Sequence changes in a nanobody against a Bacteroides DUF306 domain-containing protein

Target, a DUF306 domain-containing protein from Bacteroides: MKKVSILIFTFCLILSSCATSKRAQQEVSITATQWKLITVATSSKELKPSEENPVTLKIENNQASGNSGCNYFSGPVELKEKSLKFGDLASTRKYCMESMEIENAVLKALSETDNYRIKDNKLELRKGSQTLATFAIAN

Starting nanobody, numbered sequentially like the target: QVQLQESGGGLVQPGGSLRLSCAASGDVSSIVLLGWYRQSPGKQRELVATIAGEDGPNHVYSVKGRFTISRENAKNAWYLQMNSLKPEDTGVYYCHALYHNFPQSWGQGTQVTVSS

Predicted starting complex, target first:
């Protein structure tokens, strides 16, 4: 009686721990995570941001915010399952000669995004099956 | 963070005008973007107008030509002047502040209803 009950209880606890660990490892979410750009695609090449001027993105409460290399931005986002669409973005309007190419590419990628995928703790912004931009967790 | 409070909403006939006000309490010194958003019935929230949070070369930007955003730094307030209102402008209007390093503040919303 007691030995069999203890063994069953211990086995259930072990299974619960494994399930908890797997769930914790799988809980990278697009929302509430600070994202930092790795690459953004253009028609001819991929661009990487400079280390001095990181490109960032955060999505929370159907709002996107971040820095596109030179300018702060914020605006509405529609998020439903894997569907992702950025609305019109408010931005500051600084001119930063060194950052304009990356900023233009980033803003274009945001405007064209219709879905996303998280793979290997990286966020991919996508149009159909095409990856437009890839982000890492910022910290 | 800063608390934001909207006022000035209400019922108005088509062609009328309203002026929405947003009052901020607390430290506003790190705000980089100020704005107004709206959510119409059955639609997602959309940007209406934005203005830079600090003085400088940043520009006023309005998505709707009938609407003008302005700010009054002495009162920690910004405003949305809405003219020539149409039924499609009906919705809840929210003021918004984006801070350096991406904290955000939202007001509670004020209802604007345009109907005859």
């Amino acid at each position: 009686m007691k030995k069999v009950s203890i063994l069953i209880f211990t086995f259930c606890l072990i299974l619960s721990s494994c399930a908890t660990s797997k769930r914790a490892q799988q809980e990278v979410s697009i929302t509430a995570t600070q994202w930092k750009l790795i690459t953004v695609a253009t028609s001819s090449k991929e661009l990487k941001p400079s280390e001095e001027n990181p490109v960032t993105l955060k999505i929370e409460n159907n709002q996107a915010s971040g820095n596109s290399g030179c300018n702060y931005f914020s605006g509405p986002v529609e998020l439903k399952e894997k569907s992702l669409k950025f609305g019109d973005l408010a931005s500051t309007r600084k001119y930063c000669m060194e950052s304009m190419e990356i900023e233009n590419a980033v803003l274009k990628a945001l405007s064209e995004t219709d879905n996303y995928r998280i793979k290997d703790n990286k966020l991919e912004l996508r149009k159909g099956s095409q990856t437009l931009a890839t982000f890492a967790i910022a910290n | 963070q800063v608390q934001l409070q909207e006022s000035g909403g209400g019922l108005v006939q088509p062609g009328g005008s309203l002026r929405l006000s947003c009052a901020a309490s607390g430290d506003v010194s790190s705000i980089v973007l100020l704005g107004w958003y709206r959510q119409s019935p059955g639609k997602q929230r959309e940007l209406v107008a934005t203005i830079a949070g600090e003085d400088g070369p940043n520009h006023v930007y309005s998505v709707k030509g009938r609407f003008t955003i302005s700010r009054e730094n002495a009162k920690n307030a910004w405003y949305l002047q809405m003219n020539s209102l149409k039924p499609e402008d009906t919705g809840v209007y929210y003021c918004h502040a984006l801070y350096h390093n991406f904290p955000q503040s939202w007001g509670q919303g004020t209802q604007v209803t345009v109907s005859s």

All structures and outcomes here come from computed predictions of the interface, not from measurements of binding.

The first mutant carries T50->P, L98->I and N101->I, and its predicted affinity is far lower than that of the starting design, which remains the reference. In the reference, T50 in CDR2 rests on target A90, while L98 and N101 in CDR3 both graze target Y72. The mutant has no reliable pose. Proline may distort the backbone, but its effect is not isolated.

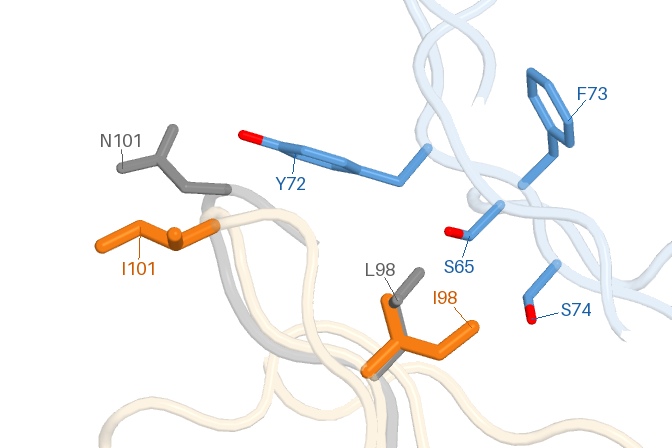
L98->I and N101->I, overlaid on the reference pose near target S65, Y72, F73 and S74, with old side chains gray, new ones orange and target residues blue. Throughout, dashed lines are the polar contacts of just the one model drawn; some don't hold up in repeat predictions, and the text doesn't count them.

With L33->I and N101->T, computed binding goes down sharply. L33 in CDR1 lies against target F73 and A90 to T92, whereas isoleucine meets only Y72 and F73, perhaps because it branches closer to the backbone. T101 has no steady contact, and framework R45 loses its hydrogen bonds to target N61, N62 and Q63.

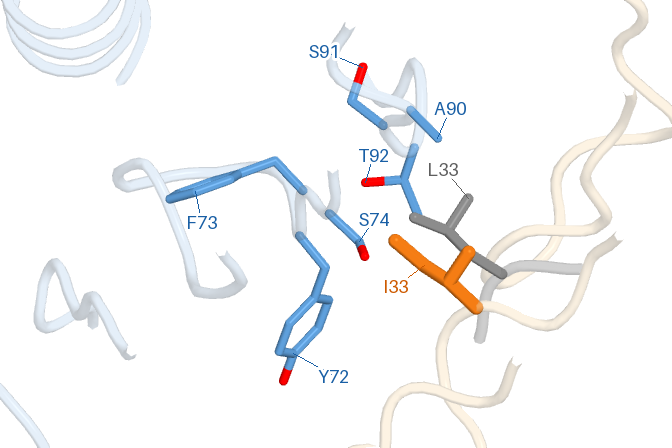
L33->I beside target Y72, F73 and A90 to T92.

The combination of L33->M, H100->R and P103->D is predicted to improve binding and becomes the reference. In CDR3, P103 has no stable partner, but D103 forms a salt bridge with target K58, and the neighboring F102 gains a backbone hydrogen bond to target S65. M33 trades target T92 for Y72, while R100 loses the histidine's hydrogen bond to Y72. The charge pair is a plausible source of the gain, although no change is tested alone.

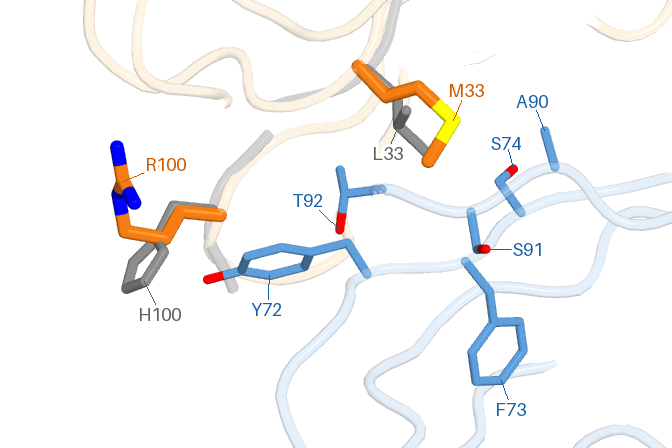
L33->M and H100->R near target Y72, F73 and A90 to T92.

Predicted affinity is higher again with M33->L and A52->E, and both are carried forward. The restored leucine returns to target T92 and leaves Y72 and F73. In CDR2, A52 makes no lasting contact, whereas the longer glutamate lies against target T92 and hydrogen-bonds to the backbone of R93, probably anchoring the binder to this loop.

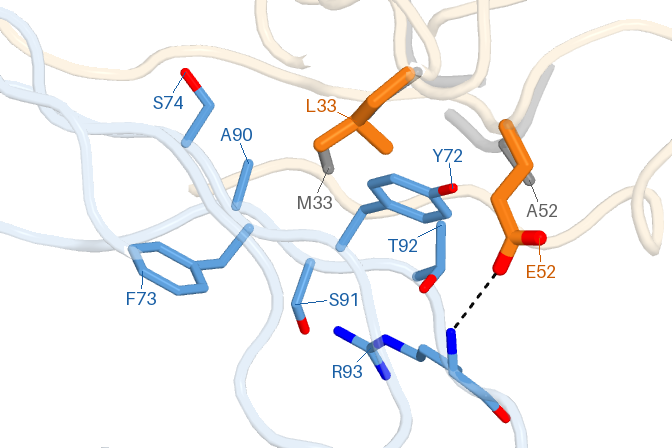
M33->L and A52->E beside target A90 to R93.

A mutant with L33->S, D103->I and Q104->N is far inferior by the score, with no dependable pose. Serine offers little surface to target A90 to T92, isoleucine cannot pair with target K58, and asparagine may be too short for Q104's hydrogen bond to target S65. Any of these could contribute.

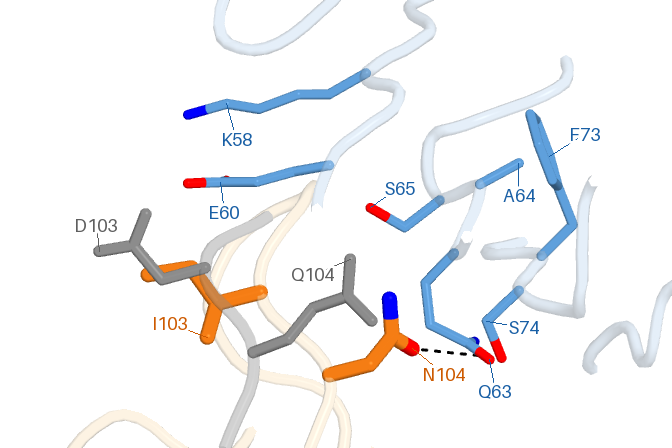
Q104->N and D103->I near target K58, Q63 and S65.

Together, H96->D and F102->N are predicted to impair binding. D96 loses the histidine's slight contact with target Q63 and S74. N102 gives up the phenyl ring's packing on target N67 and Y72 and hydrogen-bonds to Q34 and T56 instead. Binder Q104 also leaves target Q63 and S65, a loss that may outweigh the new bonds.

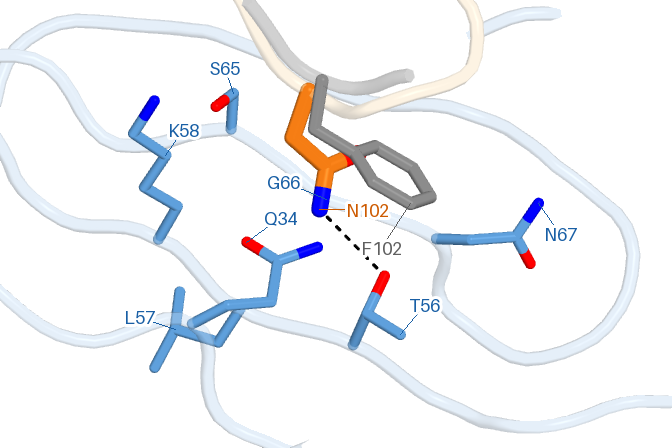
F102->N among target Q34, T56, K58, S65 and G66.

For L33->T, L98->P and F102->I, computed binding falls steeply and the pose is uncertain. Threonine shortens the side chain facing target A90 to T92, proline constrains the CDR3 backbone, and isoleucine replaces the ring that meets target Y72. This mutant cannot separate their effects.

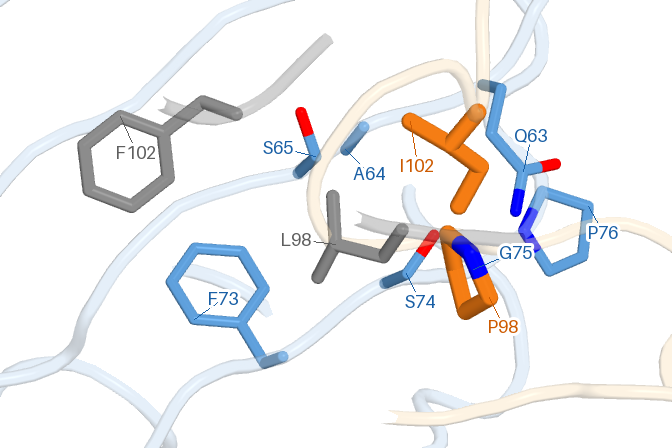
F102->I and L98->P, overlaid on the reference pose near target S65, F73 and S74.

F102->V alone leaves predicted affinity about the same, and the reference is kept. Valine retains target G66, Y72 and the backbone bond to S65 but loses T56 and N67. Binder L98 settles against target F73 and S74, which may compensate. An aromatic ring appears unnecessary at 102.

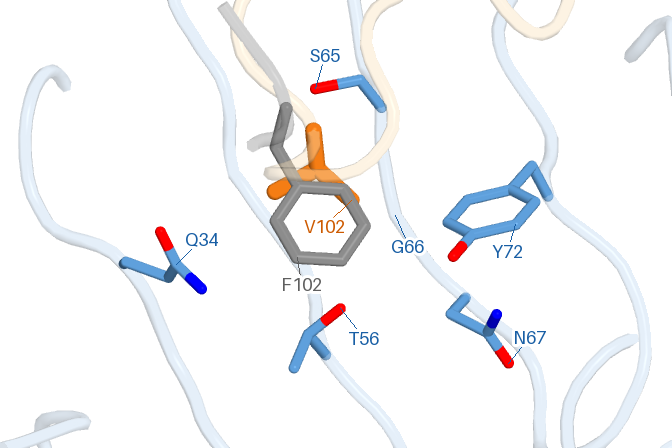
F102->V near target T56, S65, G66, N67 and Y72.

The pair E52->L and L98->Y gives a much lower predicted affinity and no trustworthy pose. Leucine lacks the polar group with which E52 can bond to the target R93 backbone, and tyrosine may be too bulky for the space beside target Y72 to S74.

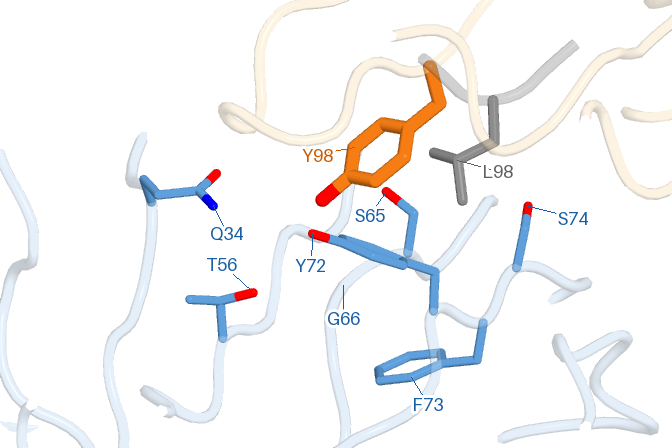
L98->Y near target S65, Y72, F73 and S74.

L33->N, L98->H and D103->Q are jointly predicted to impair binding severely. Both leucines become polar, and the charge that pairs with target K58 is removed. These losses could explain the result, but the model yields no convincing pose in which to check them.

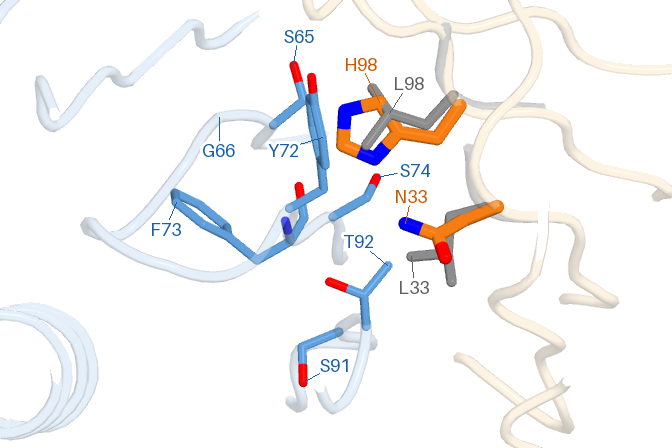
L33->N and L98->H, overlaid on the reference pose near target Y72 to S74, S91 and T92.

Computed binding goes down with L98->S, F102->S and Q104->T. S102 hydrogen-bonds to target Q34 and T56 but loses the ring's packing, S98 only brushes target S74, and T104 scarcely reaches target Q63 and S65. Framework contacts with target N61, E78 and A90 also disappear, suggesting that the smaller CDR3 side chains loosen the wider interface.

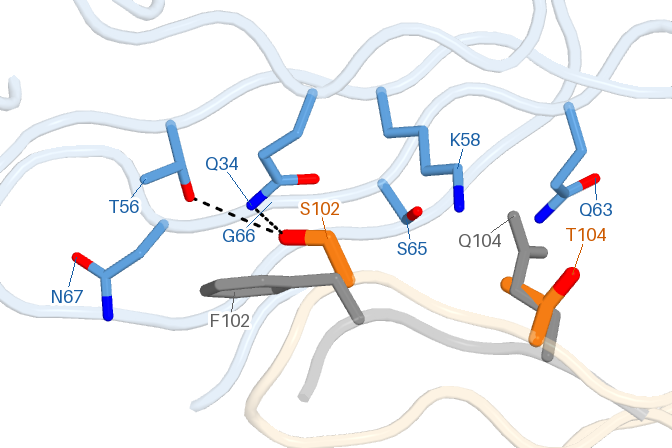
F102->S and Q104->T near target Q34, T56, Q63 and S65.

The F102->Q mutant is roughly level with the reference by the score and is not adopted. Glutamine keeps target G66 and the backbone bond to S65, and its hydrogen bonds to Q34 and T56 seem to offset the lost packing. A polar residue at 102 is therefore tolerated, so polarity alone is unlikely to explain the asparagine and serine mutants.

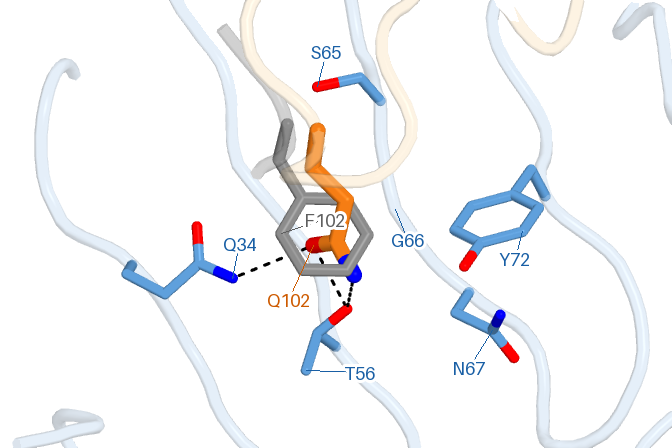
F102->Q near target Q34, T56, S65 and G66.

With E52->D and L98->P, predicted affinity is far lower. Aspartate preserves the glutamate's contacts with target T92 and R93. P98 rests on target S74, but binder F102 loses target N67, Y72 and its backbone bond to S65. This pattern suggests that proline disturbs the shape of CDR3.

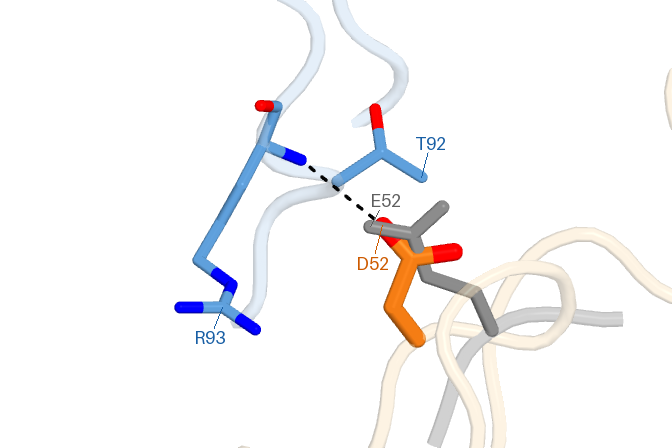
E52->D beside target T92 and R93.

Combining L33->M, E52->D and E54->D makes little difference to computed binding, and the reference stands. M33 exchanges target T92 for F73, D52 keeps T92 without the bond to R93, and the previously unengaged position 54 just reaches target K94. Aspartate at 52 is tolerated here, which further implicates proline in the preceding mutant.

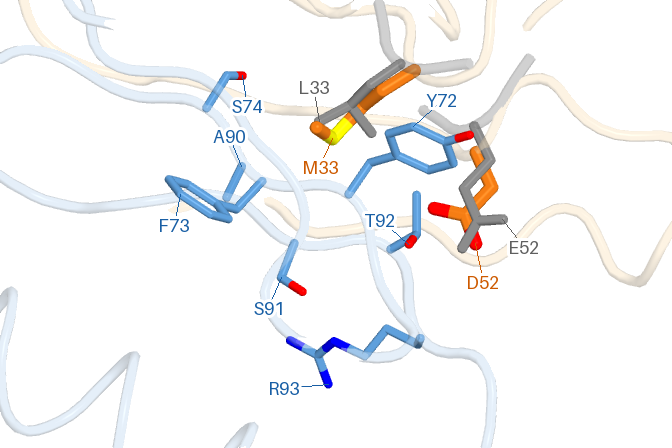
L33->M and E52->D near target F73 and A90 to R93.

T50->V also leaves predicted affinity essentially unchanged and is not retained. Valine and threonine have similar shapes and both sit against target A90, so the hydroxyl appears dispensable.

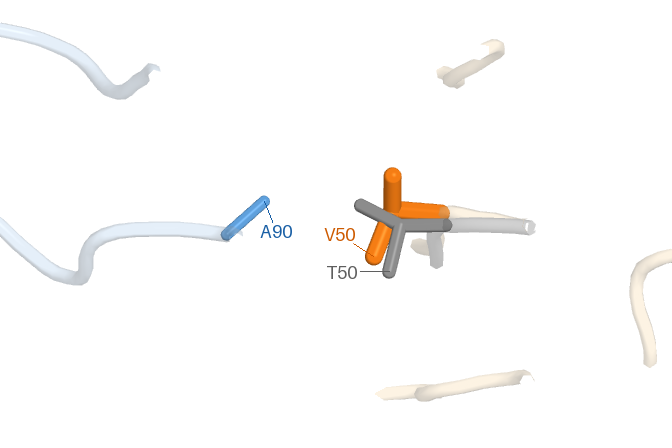
T50->V beside target A90.

F102->I on its own is superior by the score and becomes the reference. Isoleucine keeps target G66, Y72 and the backbone bond to S65, and trades T56 and N67 for packing on Q34 and S65. Binder Y37, L47 and L98 gain contacts with target G75, D88 and F73, respectively. Isoleucine may let the binder seat more closely than phenylalanine does while filling more space than valine. The earlier drop with this change thus probably arises from L33->T, L98->P or both.

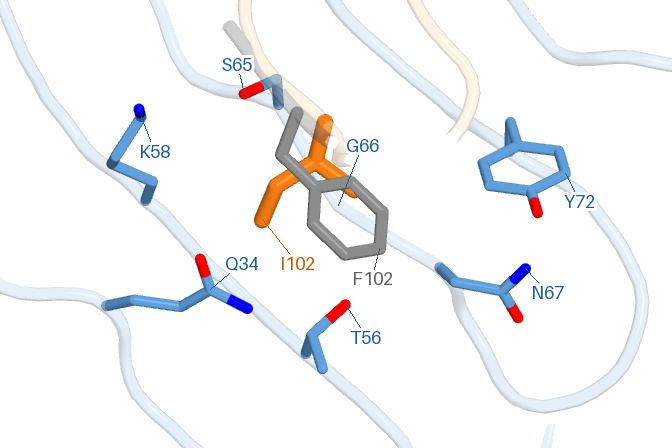
F102->I among target Q34, S65, G66 and Y72.

L98->E is predicted to impair binding greatly, and no reliable pose remains. In the reference, L98 lies against target Y72, F73 and S74. Glutamate would probably bury a charge on this uncharged patch with nothing to balance it.

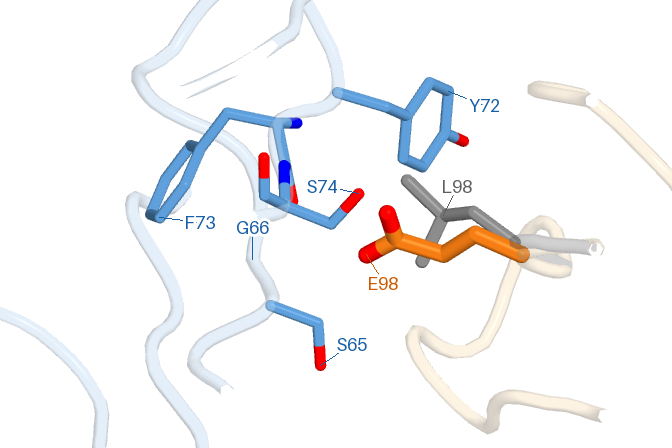
L98->E, overlaid on the reference pose near target Y72, F73 and S74.

The best design overall is the F102->I mutant, which differs from the start by A52->E, H100->R, F102->I and P103->D. Its modelled interface is confident, and its predicted affinity is far higher than that of the starting design.

Best design: QVQLQESGGGLVQPGGSLRLSCAASGDVSSIVLLGWYRQSPGKQRELVATIEGEDGPNHVYSVKGRFTISRENAKNAWYLQMNSLKPEDTGVYYCHALYRNIDQSWGQGTQVTVSS

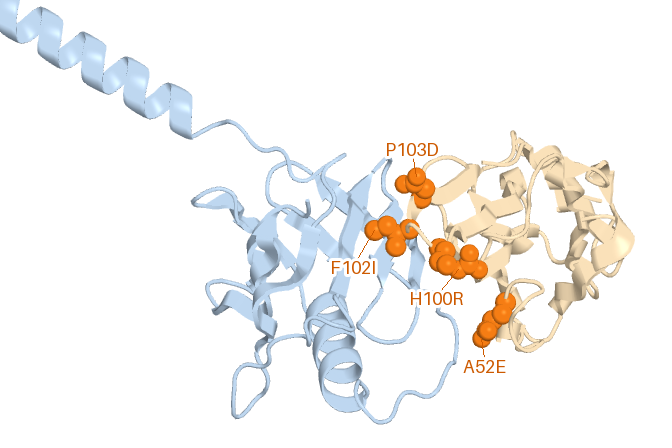
The complete complex, with the target pale blue, the binder pale orange and side chains that differ from the start shown as orange spheres.

Against this target, the predictions favor a binder that covers the strands around target S65 and Y72 to S74 with CDR3 and holds the A90 to R93 loop with CDR1 and CDR2. Leucine is preferred at binder 98, where every replacement occurs in a poorer mutant, although only glutamate is tested alone. Isoleucine does best at 102, with its backbone bonded to target S65, and phenylalanine, valine and glutamine are tolerated. Position 33 suits leucine or methionine, 50 accepts threonine or valine, and 52 suits an acidic side chain beside target T92 and R93.

Support for E52, for D103 opposite target K58 and for Q104 against target Q63 and S65 comes from combined changes, and R100 has no demonstrated benefit of its own. Framework Y37, Q44, R45, L47 and W106 also contact the target but are never varied. The predictions argue against a negative charge or proline at 98 and, less firmly, against short polar or beta-branched residues at 33 and loss of the charge at 103.